Mutating a nanobody against protease synthase and sporulation protein PAI 2

The starting design was a 116-residue nanobody lying against a helix of its target, protease synthase and sporulation protein PAI 2, and the loop that follows it. Every structure and binding verdict here was computed, and none was measured.

Target sequence: MFVPASFAETDTAKLHEFMRRYSFAVLTTHGADGLTANHLPLLLDAEAGPRGRLFGHMARANPQWRQAGGEALAVFSGPHTYVSPTWYEEEGTVPTWNYVAVHAYGRFQIVEDDDELLEILRRSVATYESTMPAPWSFDDSAASVRGQLKAIVGFHVEITRLEGKWKLNQNHPERRRRRVAEELESRDDADSVAIAELMRQSLE

Starting nanobody: QVQLQESGGGLVQPGGSLRLSCAASGDMSNADALGWYRQSPGKQRELVATILSWGETNHVYSVKGRFTISRENAKNAWYLQMNSLKPEDTGVYYCHALFLFRPNSWGQGTQVTVSS

A model of the two together, with the target as the first chain:
């Protein structure tokens, strides 16, 4: 990812928190057949290795798992919004986008052990169901769920590189940044409001 | 089946603090997540905070920085520390235990009222 110094976020704990919040990521892999990308929930084991390890599963019918053994790129996308130069009230300014994102690079590996695959599924379901107003659970035993594991493929991404970009007008004077945050707060759009909040936090 | 009982609710002024406790009886082995939920008058029950079996916590945006979920495994208990309370925090608070391969359990609820 292109990350100018003004926008770089290098705090691993902050990057990990972001990855947990925006866990529905794009997994990009490469192999002899070229590039493949899929949208998948990617969970983080922050204690595995110095940068953490991603884990997830996909349908066995999804051919992406055949590109295992190579490098993967996981893209975690946060809020993003257009910034009009008219909001600066100054000449010689240009349009831009403000946004936040994390890229995780690592080795893409298949999980072949059924017990490990079941644990991946348990952790994935618990992570998302624990946020529901009325959490769901299996009516069936773990043995019934094991019979269904043949339809899915589990995987890890052992993270070798993390990159964070918080592009929040940090290269502009404080007056411009406050005007932009004010304008974005007034918009009827969740991403604009979220970017404004991040801009306010960066000004403190 | 697991039975849950909340305690620590009550009436408090804005800016005050409360600590809710959930005590569990029965088999708590293999609980996948422990949680706190609330229901305001006329609204659906909503998540407040969770702690996953491996220690990760999640707090909804409206309470982040003010509320903290914690657990005490030796007592089969978990807690919600509620600081800087606001009138919009008023509601019935329920504890919850998530079990992916058996029925979930809910407490009966404890009233929290934030009023001047």
């Amino acid at each position: 990812m292109f990350v100018p110094a003004s926008f770089a976020e290098t705090d691993t704990a902050k990057l990990h928190e972001f990855m947990r919040r925006y866990s529905f990521a794009v997994l990009t892999t490469h192999g002899a057949d070229g590039l493949t990308a899929n949208h998948l929930p990617l969970l983080l084991d922050a204690e595995a290795g110095p940068r953490g390890r991603l884990f997830g599963h996909m349908a066995r019918a999804n051919p992406q798992w055949r590109q295992a053994g190579g490098e993967a790129l996981a893209v975690f996308s946060g809020p993003h919004t257009y910034v009009s130069p008219t909001w600066y009230e100054e000449e010689g300014t240009v349009p831009t986008w403000n946004y936040v994102a994390v890229h995780a690079y690592g080795r893409f590996q298949i999980v072949e052990d059924d017990d490990e695959l079941l644990e991946i599924l348990r952790r994935s379901v618990a992570t998302y169901e624990s946020t529901m107003p009325a959490p769901w659970s299996f009516d069936d035993s773990a043995a019934s769920v094991r019979g269904q594991l043949k339809a899915i493929v589990g995987f890890h991404v052992e993270i070798t590189r993390l990159e964070g970009k918080w592009k929040l007008n940090q290269n502009h004077p404080e007056r411009r940044r406050r005007r932009v945050a004010e304008e974005l707060e007034s918009r009827d759009d969740a991403d604009s409001v979220a970017i404004a909040e991040l801009m306010r936090q960066s000004l403190e | 089946q697991v039975q849950l009982q909340e305690s620590g609710g009550g009436l408090v002024q804005p800016g005050g603090s409360l600590r809710l406790s959930c005590a569990a009886s029965g088999d708590m082995s293999n609980a996948d997540a422990l949680g706190w939920y609330r229901q305001s008058p006329g609204k659906q029950r909503e998540l407040v905070a969770t702690i996953l079996s491996w220690g990760e916590t999640n707090h909804v945006y409206s309470v982040k920085g003010r509320f903290t979920i914690s657990r005490e495994n030796a007592k089969n208990a978990w807690y919600l520390q509620m600081n800087s309370l606001k009138p919009e925090d008023t509601g019935v608070y329920y504890c919850h235990a998530l079990f992916l391969f058996r029925p979930n359990s809910w407490g009966q609820g404890t009233q929290v009222t934030v009023s001047s």

Numbering runs sequentially along each chain and follows no antibody scheme. The binder's CDR3 lay between the target helix, around R122 to S130, and the target loop, around P135 to F138. CDR1 and CDR2 met the same helix, while framework residues Y37 and L47 covered the beginning of the loop. Farther out, the binder's E56 and K64 formed salt bridges with the target's R20 and E17. Each variant was compared with its parent, the best design up to that point.

The first variant changed L to V at both positions 98 and 100 in CDR3. L98 had touched the target's S130, while L100 lay against R122, V125 and F138 and shared a backbone hydrogen bond with F138. The parent was predicted to remain the better binder. V100 kept its contacts and added the target's A126, whereas V98 traded S130 for P135. Losing reach toward the helix at 98 may have been the cost, though this pair alone could not show it.

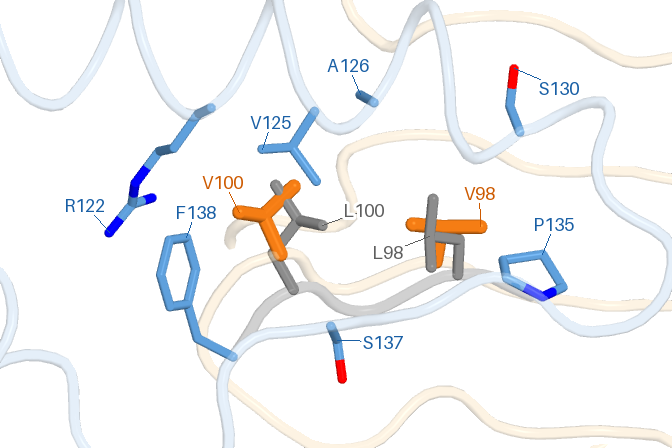
L to V at 98 and 100 near target R122, S130, P135 and F138, with old side chains gray, new ones orange and target residues blue. Here and below, any dashes link polar atoms that lie close in one sampled model; some don't hold up in repeat predictions, and the text doesn't count them.

Next came D to F at position 32 in CDR1 and L to T at position 52 in CDR2. D32 had formed a salt bridge with the target's R122, and L52 had rested on its A126 and T127. The prediction was a far looser binder. The model could not place it reliably. A charge pair and a hydrophobic contact had been disturbed together, so neither could be singled out.

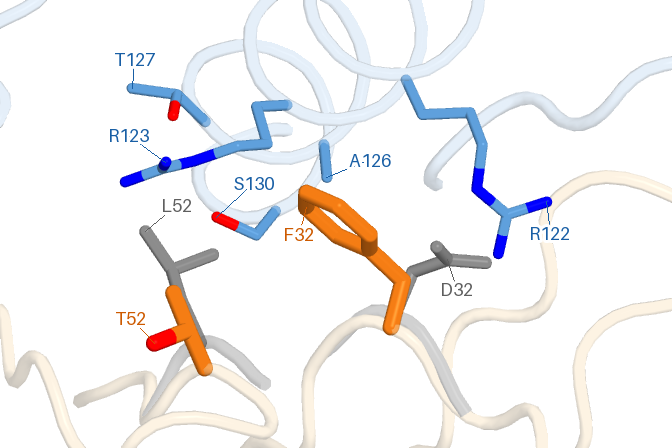
D to F at 32 and L to T at 52, overlaid on the parent's pose near target R122, A126 and T127.

Another pair was D to V at position 32 and N to P at position 104. D32 was the partner of the target's R122, and N104, in CDR3, hydrogen-bonded to the target backbone at P135. The complex was expected to form far less readily. No dependable arrangement emerged. Valine has no charge and proline cannot donate a hydrogen bond, so either could have been responsible.

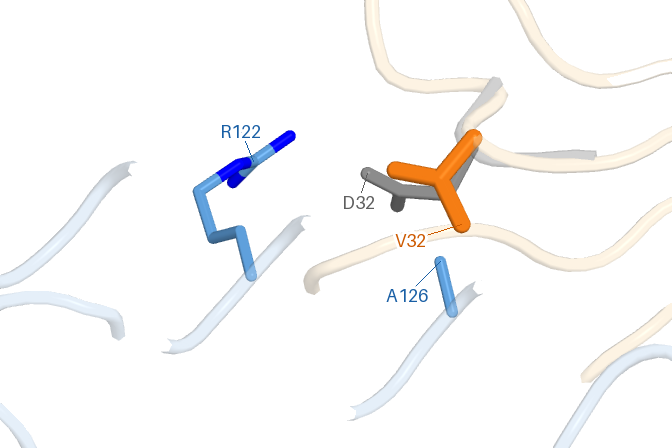
D to V at 32, overlaid on the parent's pose near target R122 and A126.

F to Y at position 101 altered a CDR3 ring that sat among the target's L118, R122, F138, A142 and V145. The computed verdict was strongly destabilizing for binding. The variant's position on the target became uncertain. Tyrosine adds only a hydroxyl, which suggests that this largely hydrophobic pocket had no room or no partner for a polar group.

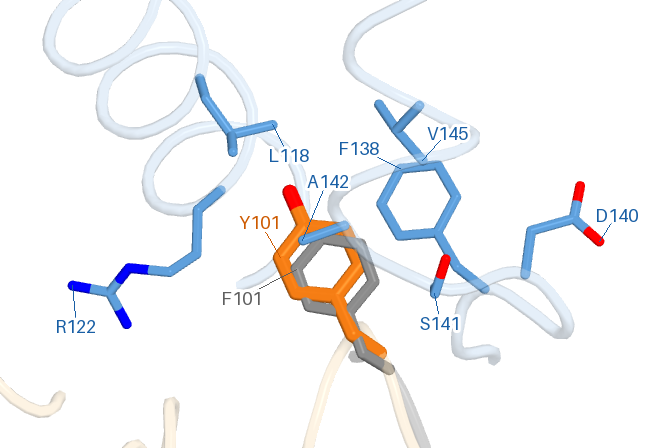
F to Y at 101 among target L118, R122, F138, A142 and V145.

L to T at position 98 replaced the leucine touching the target's S130. In the prediction this was a major setback. No trustworthy complex was found. Threonine is shorter and more polar, and probably could not supply the nonpolar bulk needed between the target's helix and loop.

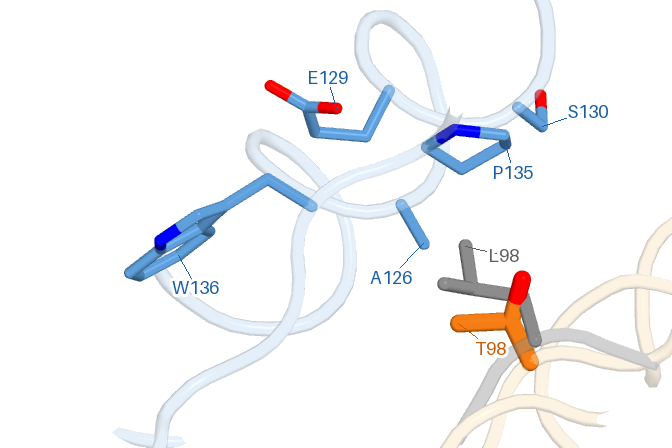
L to T at 98, overlaid on the parent's pose near target A126, E129, S130 and P135.

F to H at position 101 was combined with P to V at position 103. F101 had filled the target pocket around F138, while P103 had no consistent contact. According to the model, the pair sharply decreased binding. The nanobody had no well-defined placement. A polar ring plausibly suited the pocket poorly, but removing the proline could also have unsettled CDR3.

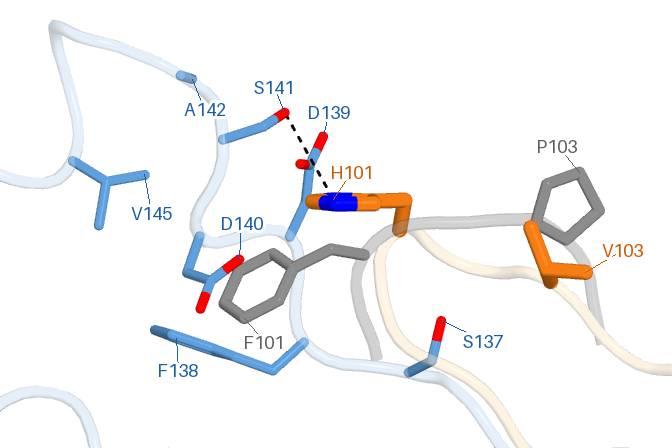
F to H at 101 and P to V at 103 near target F138, D139, A142 and V145.

P to L at position 103 then changed that proline, with no regular partner on the target, by itself. The parent was predicted to outperform this variant. Leucine found no lasting partner either, so the contacts did not explain the result. It may have given up proline's stiffness for nothing in return.

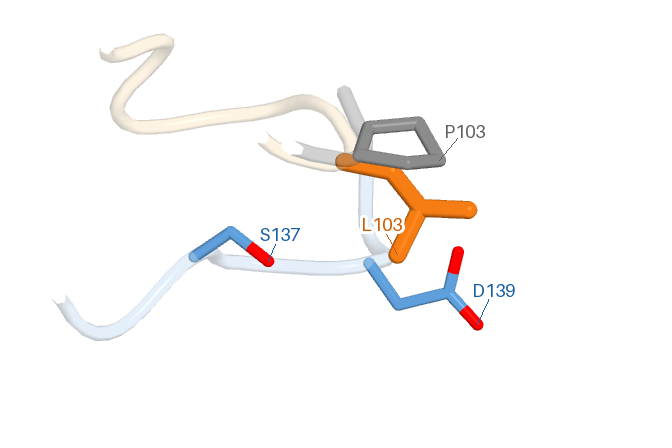
P to L at 103 near target S137 and D139.

N to R at position 104 replaced the amide bonded to the target backbone at P135. This likely made a much looser binder, by the model's estimate. Its binding geometry was left unresolved. Arginine can donate hydrogen bonds, but was probably too long to do so where asparagine had.

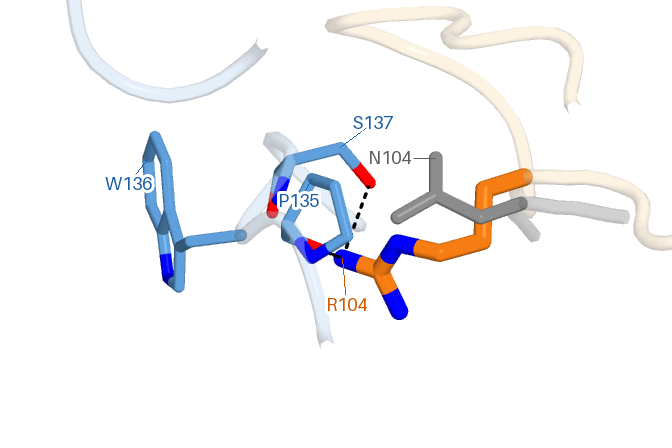
N to R at 104 near target P135, W136 and S137.

L to Y at position 98 came with L to I at position 100. The leucines had touched the target's S130 and its R122, V125 and F138, respectively. The complex was predicted to form about as readily as before, and the parent was retained. I100 preserved the old contacts. Y98 left S130 for the target's A126, E129, P135 and W136, hydrogen-bonding to the W136 backbone, and the binder's F99 and N104 gained hydrogen bonds to the target's S137. A large ring evidently fitted in this pairing, but more contacts brought no net gain.

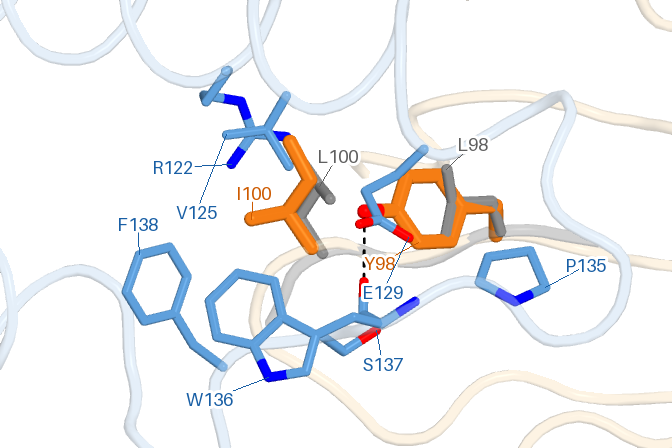
L to Y at 98 and L to I at 100 near target V125, E129, P135, W136 and F138.

N to E at position 104 put an acid in place of the hydrogen-bond partner of the target's P135. The model judged it highly destabilizing for binding. No convincing fit was obtained. Proline's backbone offers only a carbonyl acceptor, which a charged glutamate cannot satisfy. Together with arginine, this pointed to a need for a short, neutral donor.

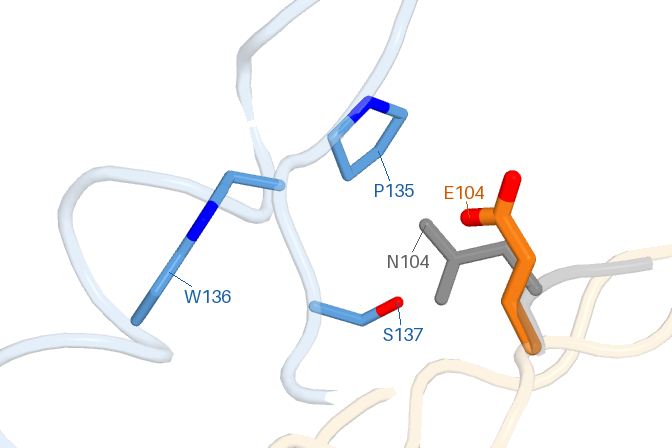
N to E at 104 near target P135, W136 and S137.

W to E at position 54 exchanged the CDR2 ring resting against the target's R123. It amounted to a large predicted setback. The model could not settle on a complex. Glutamate might seem a natural partner for arginine, but tryptophan's broad face probably mattered more than an exposed charge pair could.

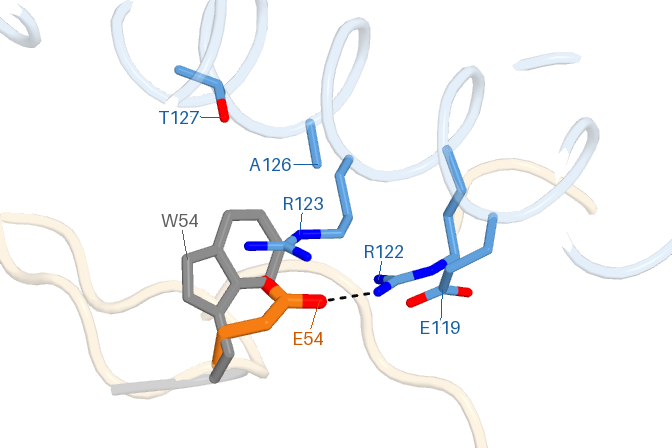
W to E at 54 near target E119, R122, R123 and A126.

L to V at position 100 was then made alone, at the site touching the target's R122, V125 and F138. According to the model, it increased binding, and this variant became the parent. Valine kept those contacts and the backbone bond to F138, and added the target's A126. The binder's D32 now also pressed against R122, although the salt bridge from binder K64 to target E17 disappeared. The compact side chain may have let CDR3 sit closer to the helix. This also implicated V98 in the first variant's predicted loss.

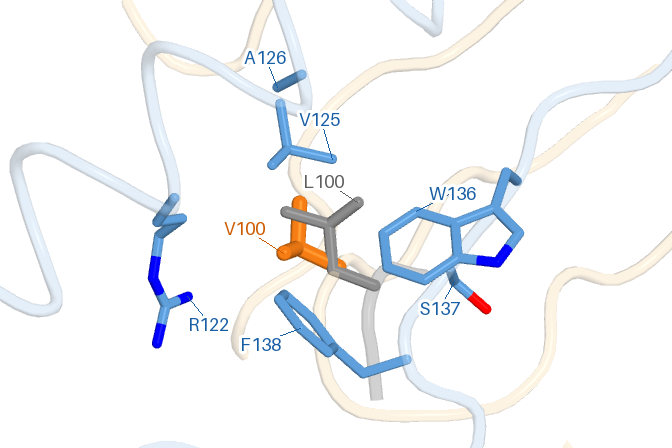
L to V at 100 near target R122, V125, A126 and F138.

H to V at position 96 changed the CDR3 residue lying against the target's P135. The new parent was predicted to be the better binder. V96 made no regular contact, and the binder's L98 shifted from the target's A126 to P135. Valine was probably too short to cover the proline as the histidine ring had.

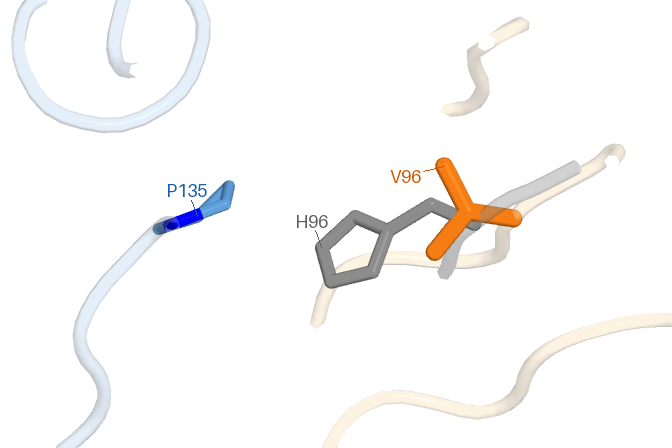
H to V at 96 beside target P135.

F to T at position 101 replaced the ring that contacted the target's L118, R122, F138, A142 and V145, at a residue now also bonded backbone to backbone with S141. The model indicated a much looser binder. Threonine touched only R122 and F138, and the S141 bond was gone. A new backbone hydrogen bond between binder N30 and target R122 apparently could not make up for a mostly empty pocket.

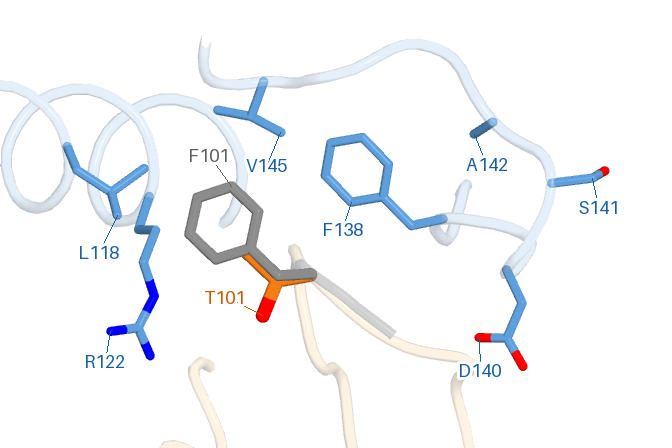
F to T at 101 among target L118, R122, F138, A142 and V145.

V to M at position 100 lengthened the side chain touching the target's R122, V125, A126 and F138. The complex was expected to form less readily. M100 kept those contacts, added the target's S137 and made a backbone bond to D139. Despite other small gains, the binder's D32 lost its packing against R122, L52 lost A126, and R102 lost its backbone bond to S137. The extra length may have nudged neighboring residues out of place.

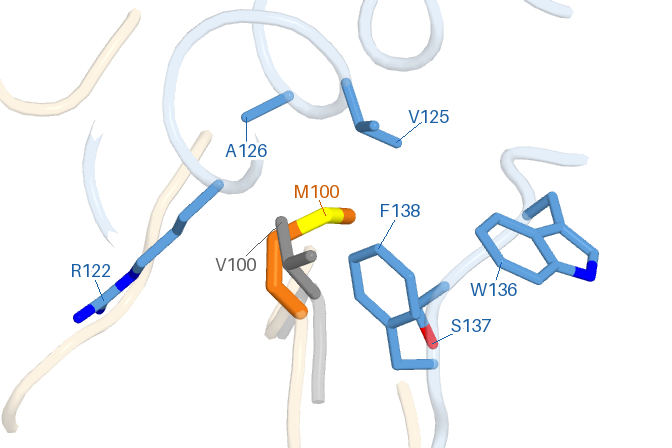
V to M at 100 near target R122, V125, A126, S137 and F138.

L to K at position 98 was paired with V to L at position 100. L98 had touched the target's A126 and S130, and V100 its R122, V125, A126 and F138. The computed effect on binding was severely destabilizing. No reliable placement remained. Because the starting design had accommodated L100, lysine was the likelier cause, perhaps by burying a charge between helix and loop.

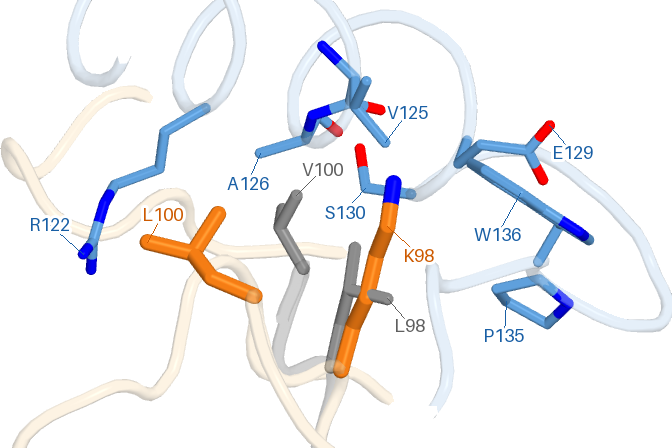
L to K at 98 and V to L at 100, overlaid on the parent's pose near target V125, A126, E129 and S130.

T to S at position 50 in CDR2 came with P to K at position 103. T50 had touched the target's S130, and P103 by now rested against its D139. The pair was a predicted improvement and became the parent. S50 kept its contact and added a hydrogen bond to the S130 backbone, while K103 stayed against D139 and bonded to it through its own backbone. Dropping a methyl may have freed the hydroxyl at 50 to turn, and lysine offers a backbone NH that proline lacks, plus a charge complementary to aspartate. Neither mutation was tried alone, so the credit could not be divided.

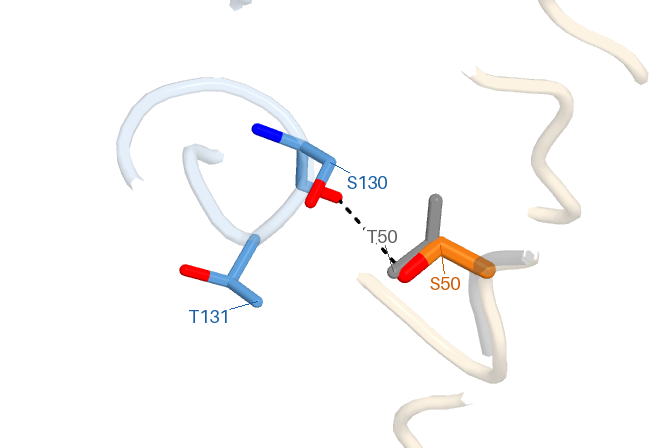
T to S at 50 near target S130 and T131.

L to K at position 52 replaced the leucine on the target's A126 and T127. According to the model, binding decreased greatly. The nanobody adopted a different pose, with K52 hydrogen-bonded to the target's S130. That patch of helix seemed to need nonpolar cover.

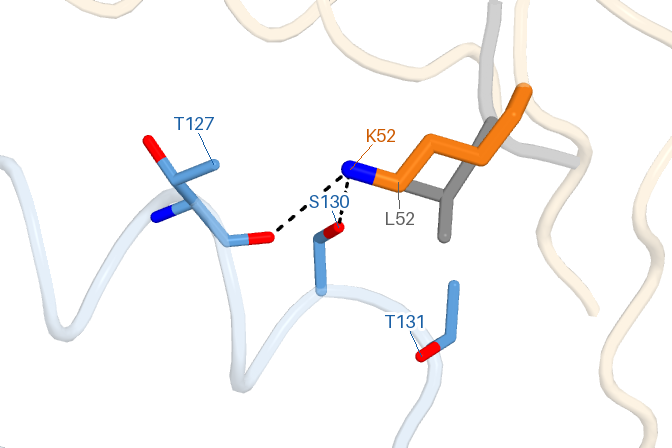
L to K at 52, with the parent overlaid on the variant's pose near target T127, S130 and T131.

The best design overall carried T to S at position 50, L to V at position 100 and P to K at position 103. It was predicted to bind far better than the start, with a confidently modelled interface.

Final nanobody: QVQLQESGGGLVQPGGSLRLSCAASGDMSNADALGWYRQSPGKQRELVASILSWGETNHVYSVKGRFTISRENAKNAWYLQMNSLKPEDTGVYYCHALFVFRKNSWGQGTQVTVSS

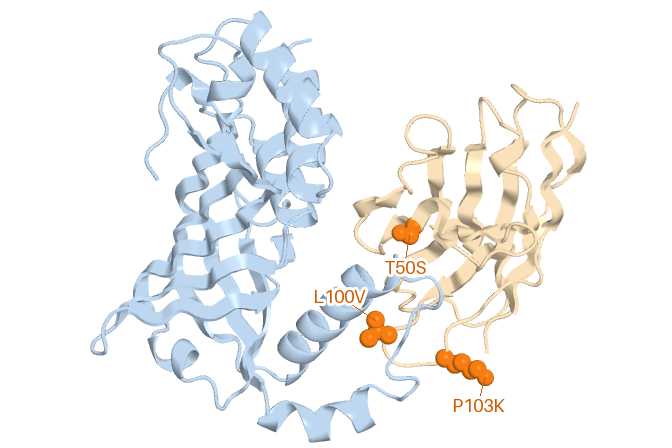
The final complex, with the target pale blue, the binder pale orange and side chains that differ from the start as orange spheres.

For this target, the predictions favored a CDR3 anchored by phenylalanine at 101 in the pocket of target L118, F138, A142 and V145, with compact valine at 100 beside the helix and backbone bonds to the target loop. They favored a sizeable, uncharged side chain at 98, histidine at 96 over the target's P135, and asparagine at 104 for that proline's backbone. Along the helix, they favored leucine at 52 and tryptophan at 54. Aspartate at 32, opposite the target's R122, looked worth keeping, although it was only changed in pairs, and serine at 50 and lysine at 103 were supported only together. The predictions argued against polar or small residues at 101, short ones at 96 or 98, methionine at 100, leucine at 103, and charges at 52, 54, 98 or 104.